# Designing a minibinder against a Verrucomicrobiota hydrogenase maturation protease

The target is a hydrogenase maturation protease from Verrucomicrobiota.

Target sequence: MRAIIGGVGYINLSDSSVGPIAVDALKNEPWPEHVKVDDLSYGPISVVHNFVEASPRYERMILITAADFGAKPPALRWHRWPAILPNPEEVQARVVEAATGVIDWKNLLVILQQFEVLPGEVYVLAVQPVKTDFGMNLSPGVAALLPEILRMARELALGNISETNATQPSAVQA

Starting binder: SNYTEEETQAFAELMAEYVERRAKDKGRDPRDVAREQMMSAGKASGDVELALKILEYLLKIFQ

The two are predicted to dock like this:
């Protein structure tokens, strides 16, 4: 199954860089030819073009990002993204926001879906951030989660974890 | 805005390496990449004043 592990986030906003940092680390691991690892923070329309050009097309996507899912930080969780396209007004709002340069993982997924290049299996590997102000480094708490983030991304990409046999989210207190 | 001038300059120098790499990869002017990156981060963080200060240093690096 053709898979991509993508990271998305702000390299200059502390824990908001966890996606890019994680994929940079994952690129150092050996991967079978059917698995791609990439930083997707360069704008959703450009990502659409990248996905259109992929041969074969991506069938599974693991997206690593900081996200607010209401947990006490730091926390790590994954979920399957429901491929339900929002109404046209919401799609337009997300396209407009992306055009201003805002990096948002939902905008990316909605735009990929709108342009019919979203993979049929999408998993979001979300990190509840401790610190999101200006900074080039992960907080100690989120940095401590990095080994588990890399392990989960690998297991999801290889199909060893699925919706029907999902492992409960784990969190490491720093 | 808790950064000193020295810290702000050090941050800009680290950012400059990322900006140059991104600009080269995308065939873009690094000054345009710097403006986009800093304005977006300023909005997301809520610290537009610090973002503009860092951007000022970045633009000097790319003159």
């Amino acid at each position: 199954m053709r898979a991509i592990i993508g990271g998305v986030g702000y390299i200059n906003l502390s824990d908001s860089s966890v996606g890019p940092i994680a994929v940079d680390a994952l690129k150092n691991e050996p991967w079978p030819e059917h698995v791609k690892v990439d930083d997707l923070s360069y704008g959703p329309i450009s990502v659409v073009h990248n996905f259109v050009e992929a041969s074969p097309r991506y069938e599974r996507m693991i997206l690593i990002t900081a996200a607010d899912f209401g947990a006490k930080p730091p926390a790590l969780r994954w979920h399957r993204w429901p491929a339900i396209l929002p109404n046209p007004e919401e799609v337009q709002a997300r396209v407009v926001e992306a055009a201003t340069g805002v990096i948002d993982w939902k905008n990316l997924l909605v735009i990929l879906q709108q342009f019919e290049v979203l993979p049929g299996e999408v998993y979001v590997l979300a990190v509840q951030p401790v610190k999101t102000d200006f900074g080039m480094n992960l907080s100690p708490g989120v940095a401590a989660l990095l080994p588990e983030i890399l392990r989960m991304a690998r297991e999801l990409a290889l199909g060893n974890i699925s919706e029907t046999n999902a492992t409960q989210p784990s969190a490491v207190q720093a | 805005s808790n950064y000193t001038e020295e810290e702000t300059q050090a941050f800009a120098e680290l950012m400059a390496e990322y900006v140059e790499r991104r600009a080269k990869d995308k065939g873009r002017d690094p000054r345009d990449v710097a403006r986009e990156q800093m304005m977006s981060a300023g909005k997301a963080s809520g610290d537009v004043e610090l973002a503009l200060k860092i951007l000022e240093y970045l633009l000097k690096i790319f003159q």

Every structure and binding effect described here is a computational prediction, not a measurement.

## Round 1: M38F and K43R

Together, M38F and K43R in the binder are expected to lower affinity for the target. Both sit in helix 2, where Met38 rests against target Phe134 and Lys43 only grazes target Thr100. The mutant cannot be placed reliably on the target. A rigid ring at position 38 may crowd Phe134, but the two effects cannot be separated. The starting design remains the current lead.

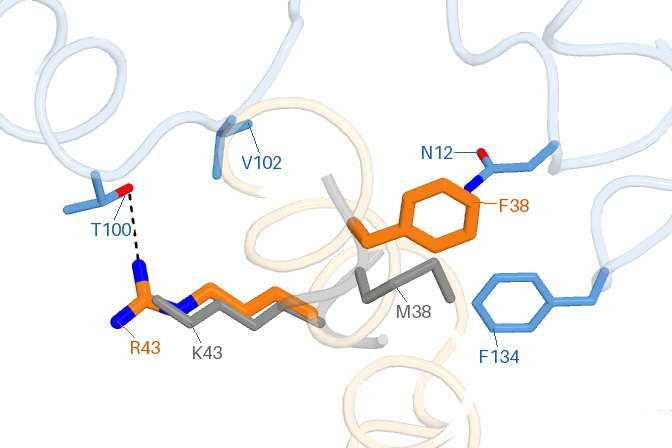
M38F and K43R near target Asn12, Thr100, Val102 and Phe134, with old side chains in gray, new ones in orange and target residues in blue. Only one of the repeated predictions is pictured each time, with dashes for its possible hydrogen bonds; the text goes by what most predictions agree on, which may be fewer bonds.

## Round 2: F11Y

Owing to F11Y, the complex is predicted to weaken. Binder Phe11, in helix 1, lies against target Asn12, Phe134, Gly135 and Met136, whereas the tyrosine variant has no dependable binding pose. Tyrosine adds only a hydroxyl, which suggests the site lacks room or a partner for a polar group. Phe11 stays.

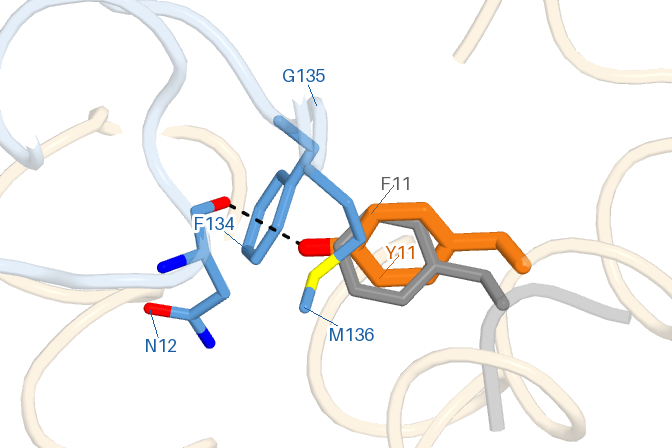
F11Y beside target Asn12, Phe134, Gly135 and Met136.

## Round 3: Y3F

Y3F modifies the binder, and its predicted affinity rises. Tyr3, in the N-terminal loop, packs against target Phe134 and hydrogen-bonds to its backbone. Phe3 loses that bond and only brushes the residue. Elsewhere, binder Met15 gains contact with target Ile11 and binder Ala41 with target Tyr10, while binder Arg22 leaves target Tyr42. The benefit may come from a slight reseating of the helices, since the local contacts do not explain it. This becomes the current lead.

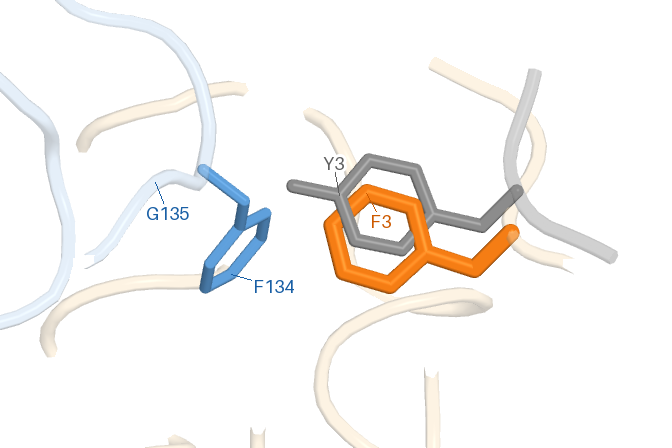
Y3F beside target Phe134 and Gly135.

## Round 4: F11T and M15I

Relative to the current lead, F11T with M15I greatly weakens the modelled association. In helix 1, Phe11 covers target Asn12 and the Phe134–Met136 stretch, while Met15 touches target Ile11, Asn12 and Met136. The mutant's position is uncertain. Both replacements are β-branched and have less reach, so they plausibly leave this surface poorly filled, though neither is tested alone. The pair is dropped.

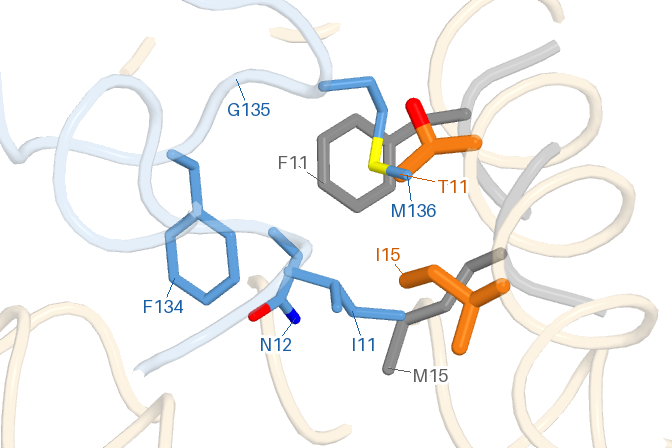
F11T and M15I with target Ile11, Asn12, Phe134, Gly135 and Met136.

## Round 5: A51K

Following A51K, the complex shows severely impaired predicted binding. Binder Ala51, in helix 3, sits against target Phe134, and with lysine no clear binding mode emerges. A long, charged side chain probably cannot fit where a methyl group meets the ring. Ala51 is retained.

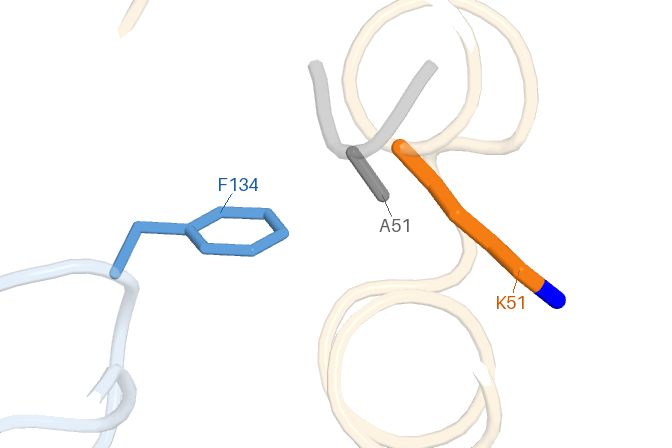
A51K next to target Phe134.

## Round 6: I54N

Modelling suggests that, upon I54N, the binder loses affinity. Ile54, one turn further along helix 3, also contacts target Phe134. The asparagine variant does not dock convincingly, consistent with a polar amide being a poor substitute for hydrocarbon beside an aromatic ring. The current lead is unchanged.

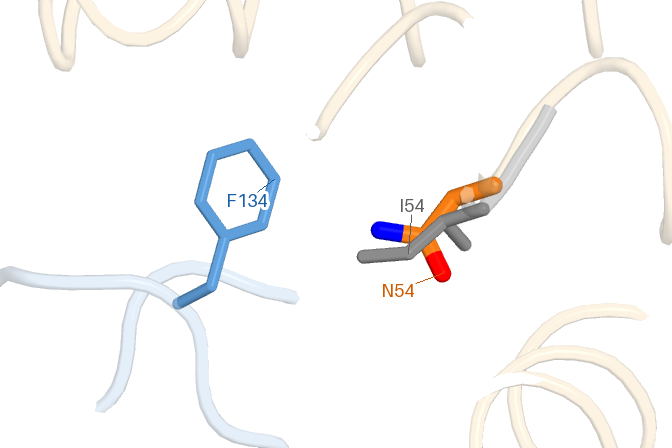
I54N next to target Phe134.

## Round 7: R21E and I54N

R21E and I54N in the binder are expected to lower affinity sharply. In the current lead, Arg21 in helix 1 forms a salt bridge with target Asp24, and Ile54 meets target Phe134. Again the pose is unresolved. The loss exceeds that from I54N alone, suggesting an added cost from placing glutamate near an aspartate. Neither mutation is kept.

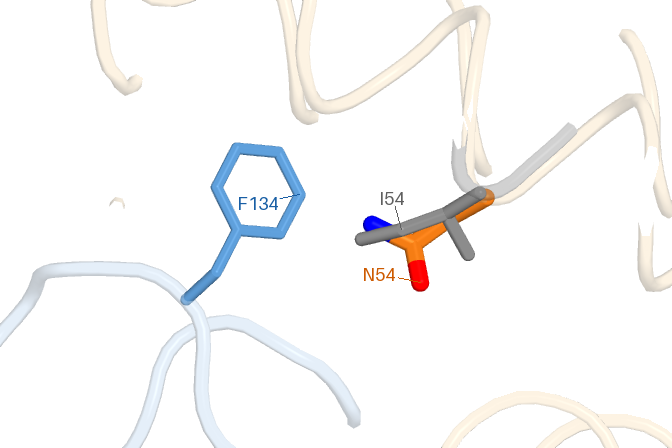
I54N, one of this round's mutations, with target Phe134.

## Round 8: S1A

With S1A, the complex is predicted to strengthen. The binder's N-terminal serine has no persistent target contact, and alanine only skims target Asp133. Binder Arg22 returns to target Tyr42, while binder Lys43 loses a hydrogen bond to the backbone of target Thr100. These small shifts offer no clear explanation. S1A joins Y3F in the current lead.

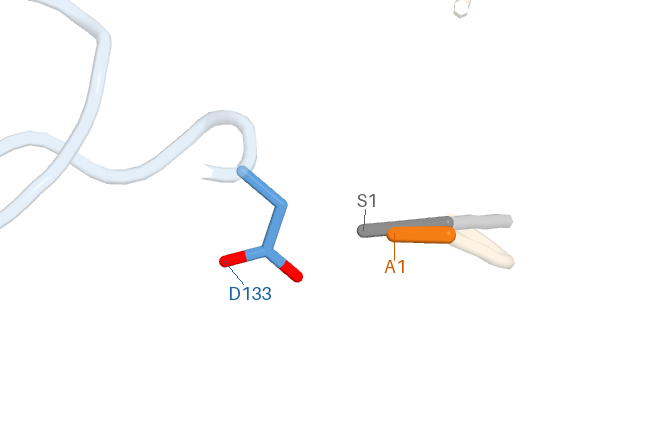
S1A near target Asp133.

## Round 9: S45D

When S45D is introduced, the binder's predicted affinity falls steeply. Ser45, in helix 2, lies against target Leu13, and the aspartate variant yields no trustworthy pose. A larger, charged group is probably costly to bury against this nonpolar side chain. Ser45 stays.

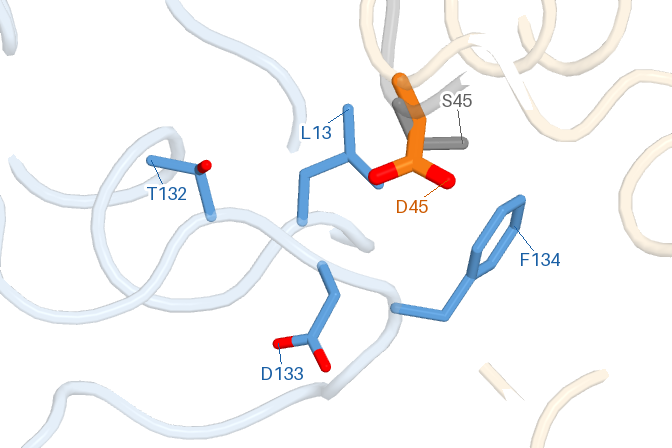
S45D among target Leu13, Thr132, Asp133 and Phe134.

## Round 10: L50W

Compared with the current lead, L50W markedly weakens the predicted association. Binder Leu50, in helix 3, is another neighbour of target Phe134. With tryptophan, the model cannot settle on a binding arrangement. Both residues are hydrophobic, so the indole's size and shape are the likely problem. The mutation is discarded.

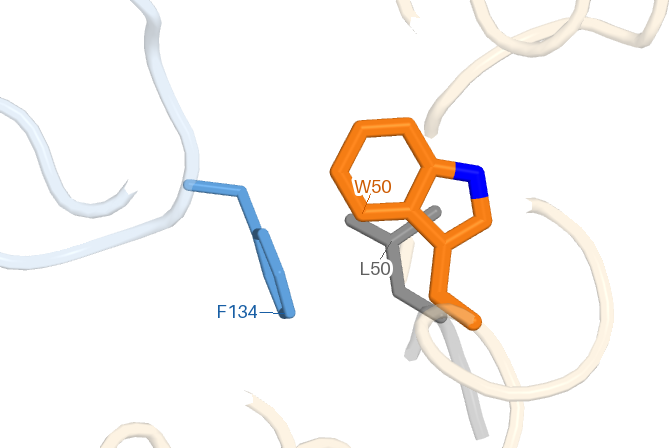
L50W next to target Phe134.

## Round 11: L14R and K26R

Following L14R and K26R, the complex shows greatly improved predicted binding. Both are in helix 1. Like Leu14, Arg14 packs against target Met136, but it also hydrogen-bonds to that residue's backbone and to target Asn137. Arg26 keeps the contact Lys26 makes with target Tyr42. Binder Arg21 also re-forms its salt bridge with target Asp24, and binder Asp47 picks up contact with target Phe134.

Arginine seems suited to position 14 because its aliphatic stem preserves packing while its tip reaches polar partners. Neither mutation is isolated, however, so the credit belongs to the pair. Both enter the current lead.

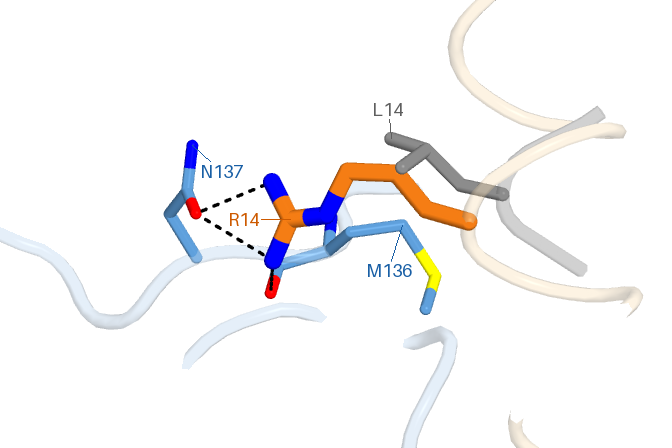
L14R, one of this round's mutations, with target Met136 and Asn137.

## Round 12: M38I

Modelling suggests that M38I costs the binder much of its affinity. Met38 presses against target Phe134, whereas Ile38 makes only glancing contact with it and with target Asn12. Methionine's long, flexible chain seems to fit where a branched one cannot, a reading also compatible with the phenylalanine in round 1. Met38 is retained.

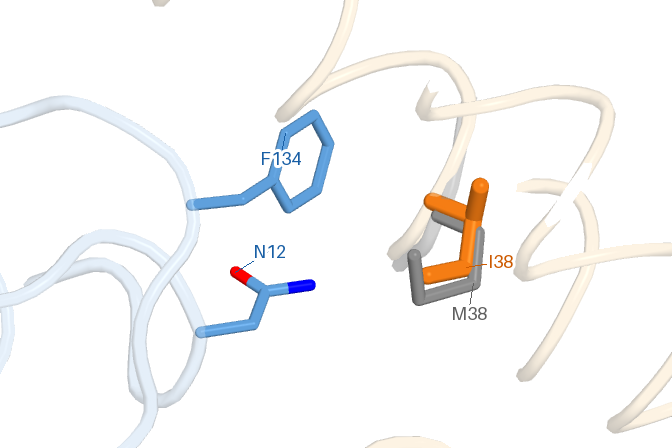
M38I beside target Asn12 and Phe134.

## Round 13: Y18R

Y18R in the binder is expected to lower affinity. Tyr18, in helix 1, rests on target Ile11, and so does Arg18, so the contacts alone do not account for the loss. A flexible, charged chain may cover isoleucine less well than a flat ring. The current lead stands.

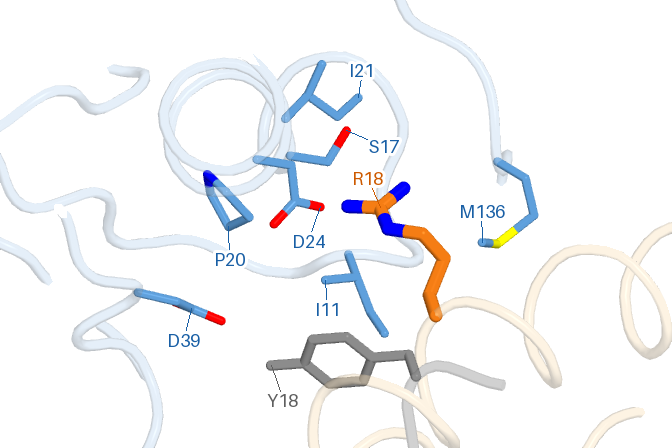
Y18R with target Ile11, Ser17, Pro20, Ile21, Asp24, Asp39 and Met136.

## Round 14: F11D and R21L

Owing to F11D and R21L, the modelled complex weakens substantially. Binder Asp11 keeps contact with target Met136 but loses Asn12, Phe134 and Gly135. Binder Leu21 gives up the salt bridge to target Asp24 and finds no lasting partner. Binder Arg22 also loses its salt bridge to target Asp39, although binder Ser45 gains contact with Phe134. Lost aromatic packing and lost charge pairing could both contribute. Neither mutation is carried forward.

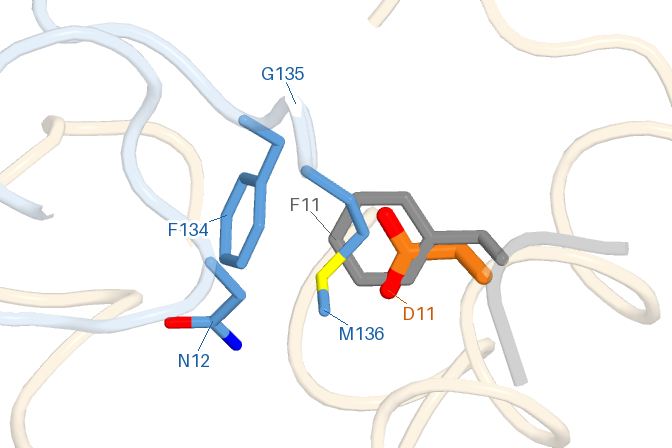
F11D, one of this round's mutations, with target Asn12, Phe134, Gly135 and Met136.

## Round 15: Y18H

Y18H modifies the binder, and its predicted affinity holds roughly steady. His18 lies against target Ile11, as tyrosine does. Alongside the arginine result, this suggests that a ring matters here more than tyrosine's hydroxyl. With no clear gain, the current lead keeps Tyr18.

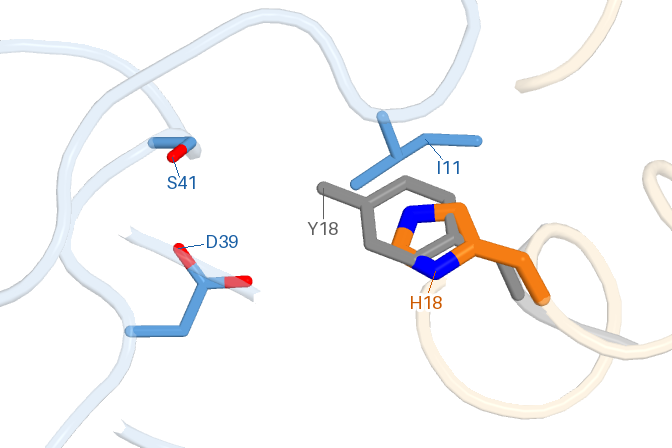
Y18H near target Ile11, Asp39 and Ser41.

## Round 16: R22M

Relative to the current lead, R22M strengthens the predicted association. Arg22, in helix 1, forms a salt bridge with target Asp39 and touches target Tyr42. Met22 gives up the bridge and packs against both Ser41 and Tyr42. Binder Tyr18 now reaches Asp39, and binder Gln37 hydrogen-bonds to the backbone of target Ser41. The new packing and neighbouring contacts appear to outweigh the lost ion pair. The mutation is kept.

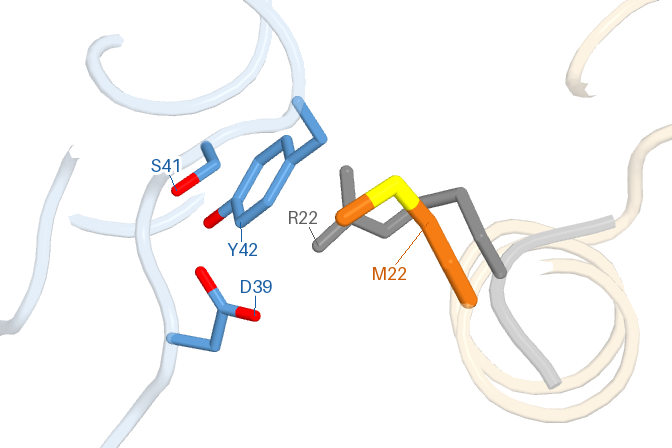
R22M with target Asp39, Ser41 and Tyr42.

## The final design and what this target wants

The best design carries S1A, Y3F, L14R, R22M and K26R. It has a confidently modelled interface and is predicted to bind far better than the starting binder.

Final binder: ANFTEEETQAFAERMAEYVERMAKDRGRDPRDVAREQMMSAGKASGDVELALKILEYLLKIFQ

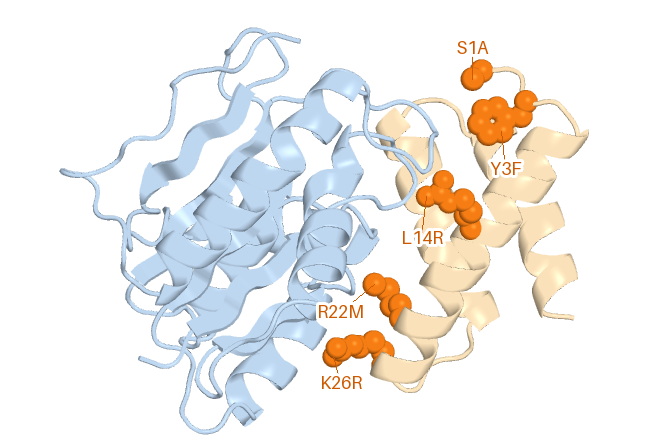
The final complex, with the target in pale blue, the binder in pale orange and side chains that differ from the start as orange spheres.

The predictions favor a close, largely nonpolar enclosure around target Phe134, built from binder Phe3, Phe11, Met38, Ala41, Ser45, Asp47, Leu50, Ala51 and Ile54. Fit appears to matter as much as hydrophobicity. The preferred choices are phenylalanine at 11, flexible methionine at 38, small uncharged residues at 45 and 51, and medium aliphatic ones at 50 and 54. Added bulk, charge or polarity at these positions is best avoided.

Along binder helix 1, the models favor a ring at 18 against target Ile11 and methionine at 22 against target Ser41 and Tyr42. They also favor arginines at 14 and 26, tested only together, which in the final model hydrogen-bond to the target's Met136 backbone and Asn137, and to Tyr42, respectively. Met15 and Arg21 are prudent to keep, though each is changed only alongside another mutation. In helix 2, Gln37 and Ser40 supply further hydrogen bonds, to target Asn12 and Ser41 and to Tyr10 and Gly101, but remain untested.

Not every polar contact needs preserving: the predictions favor giving up both the Tyr3 hydrogen bond and the Arg22 salt bridge, in each case alongside new packing nearby or elsewhere in the interface.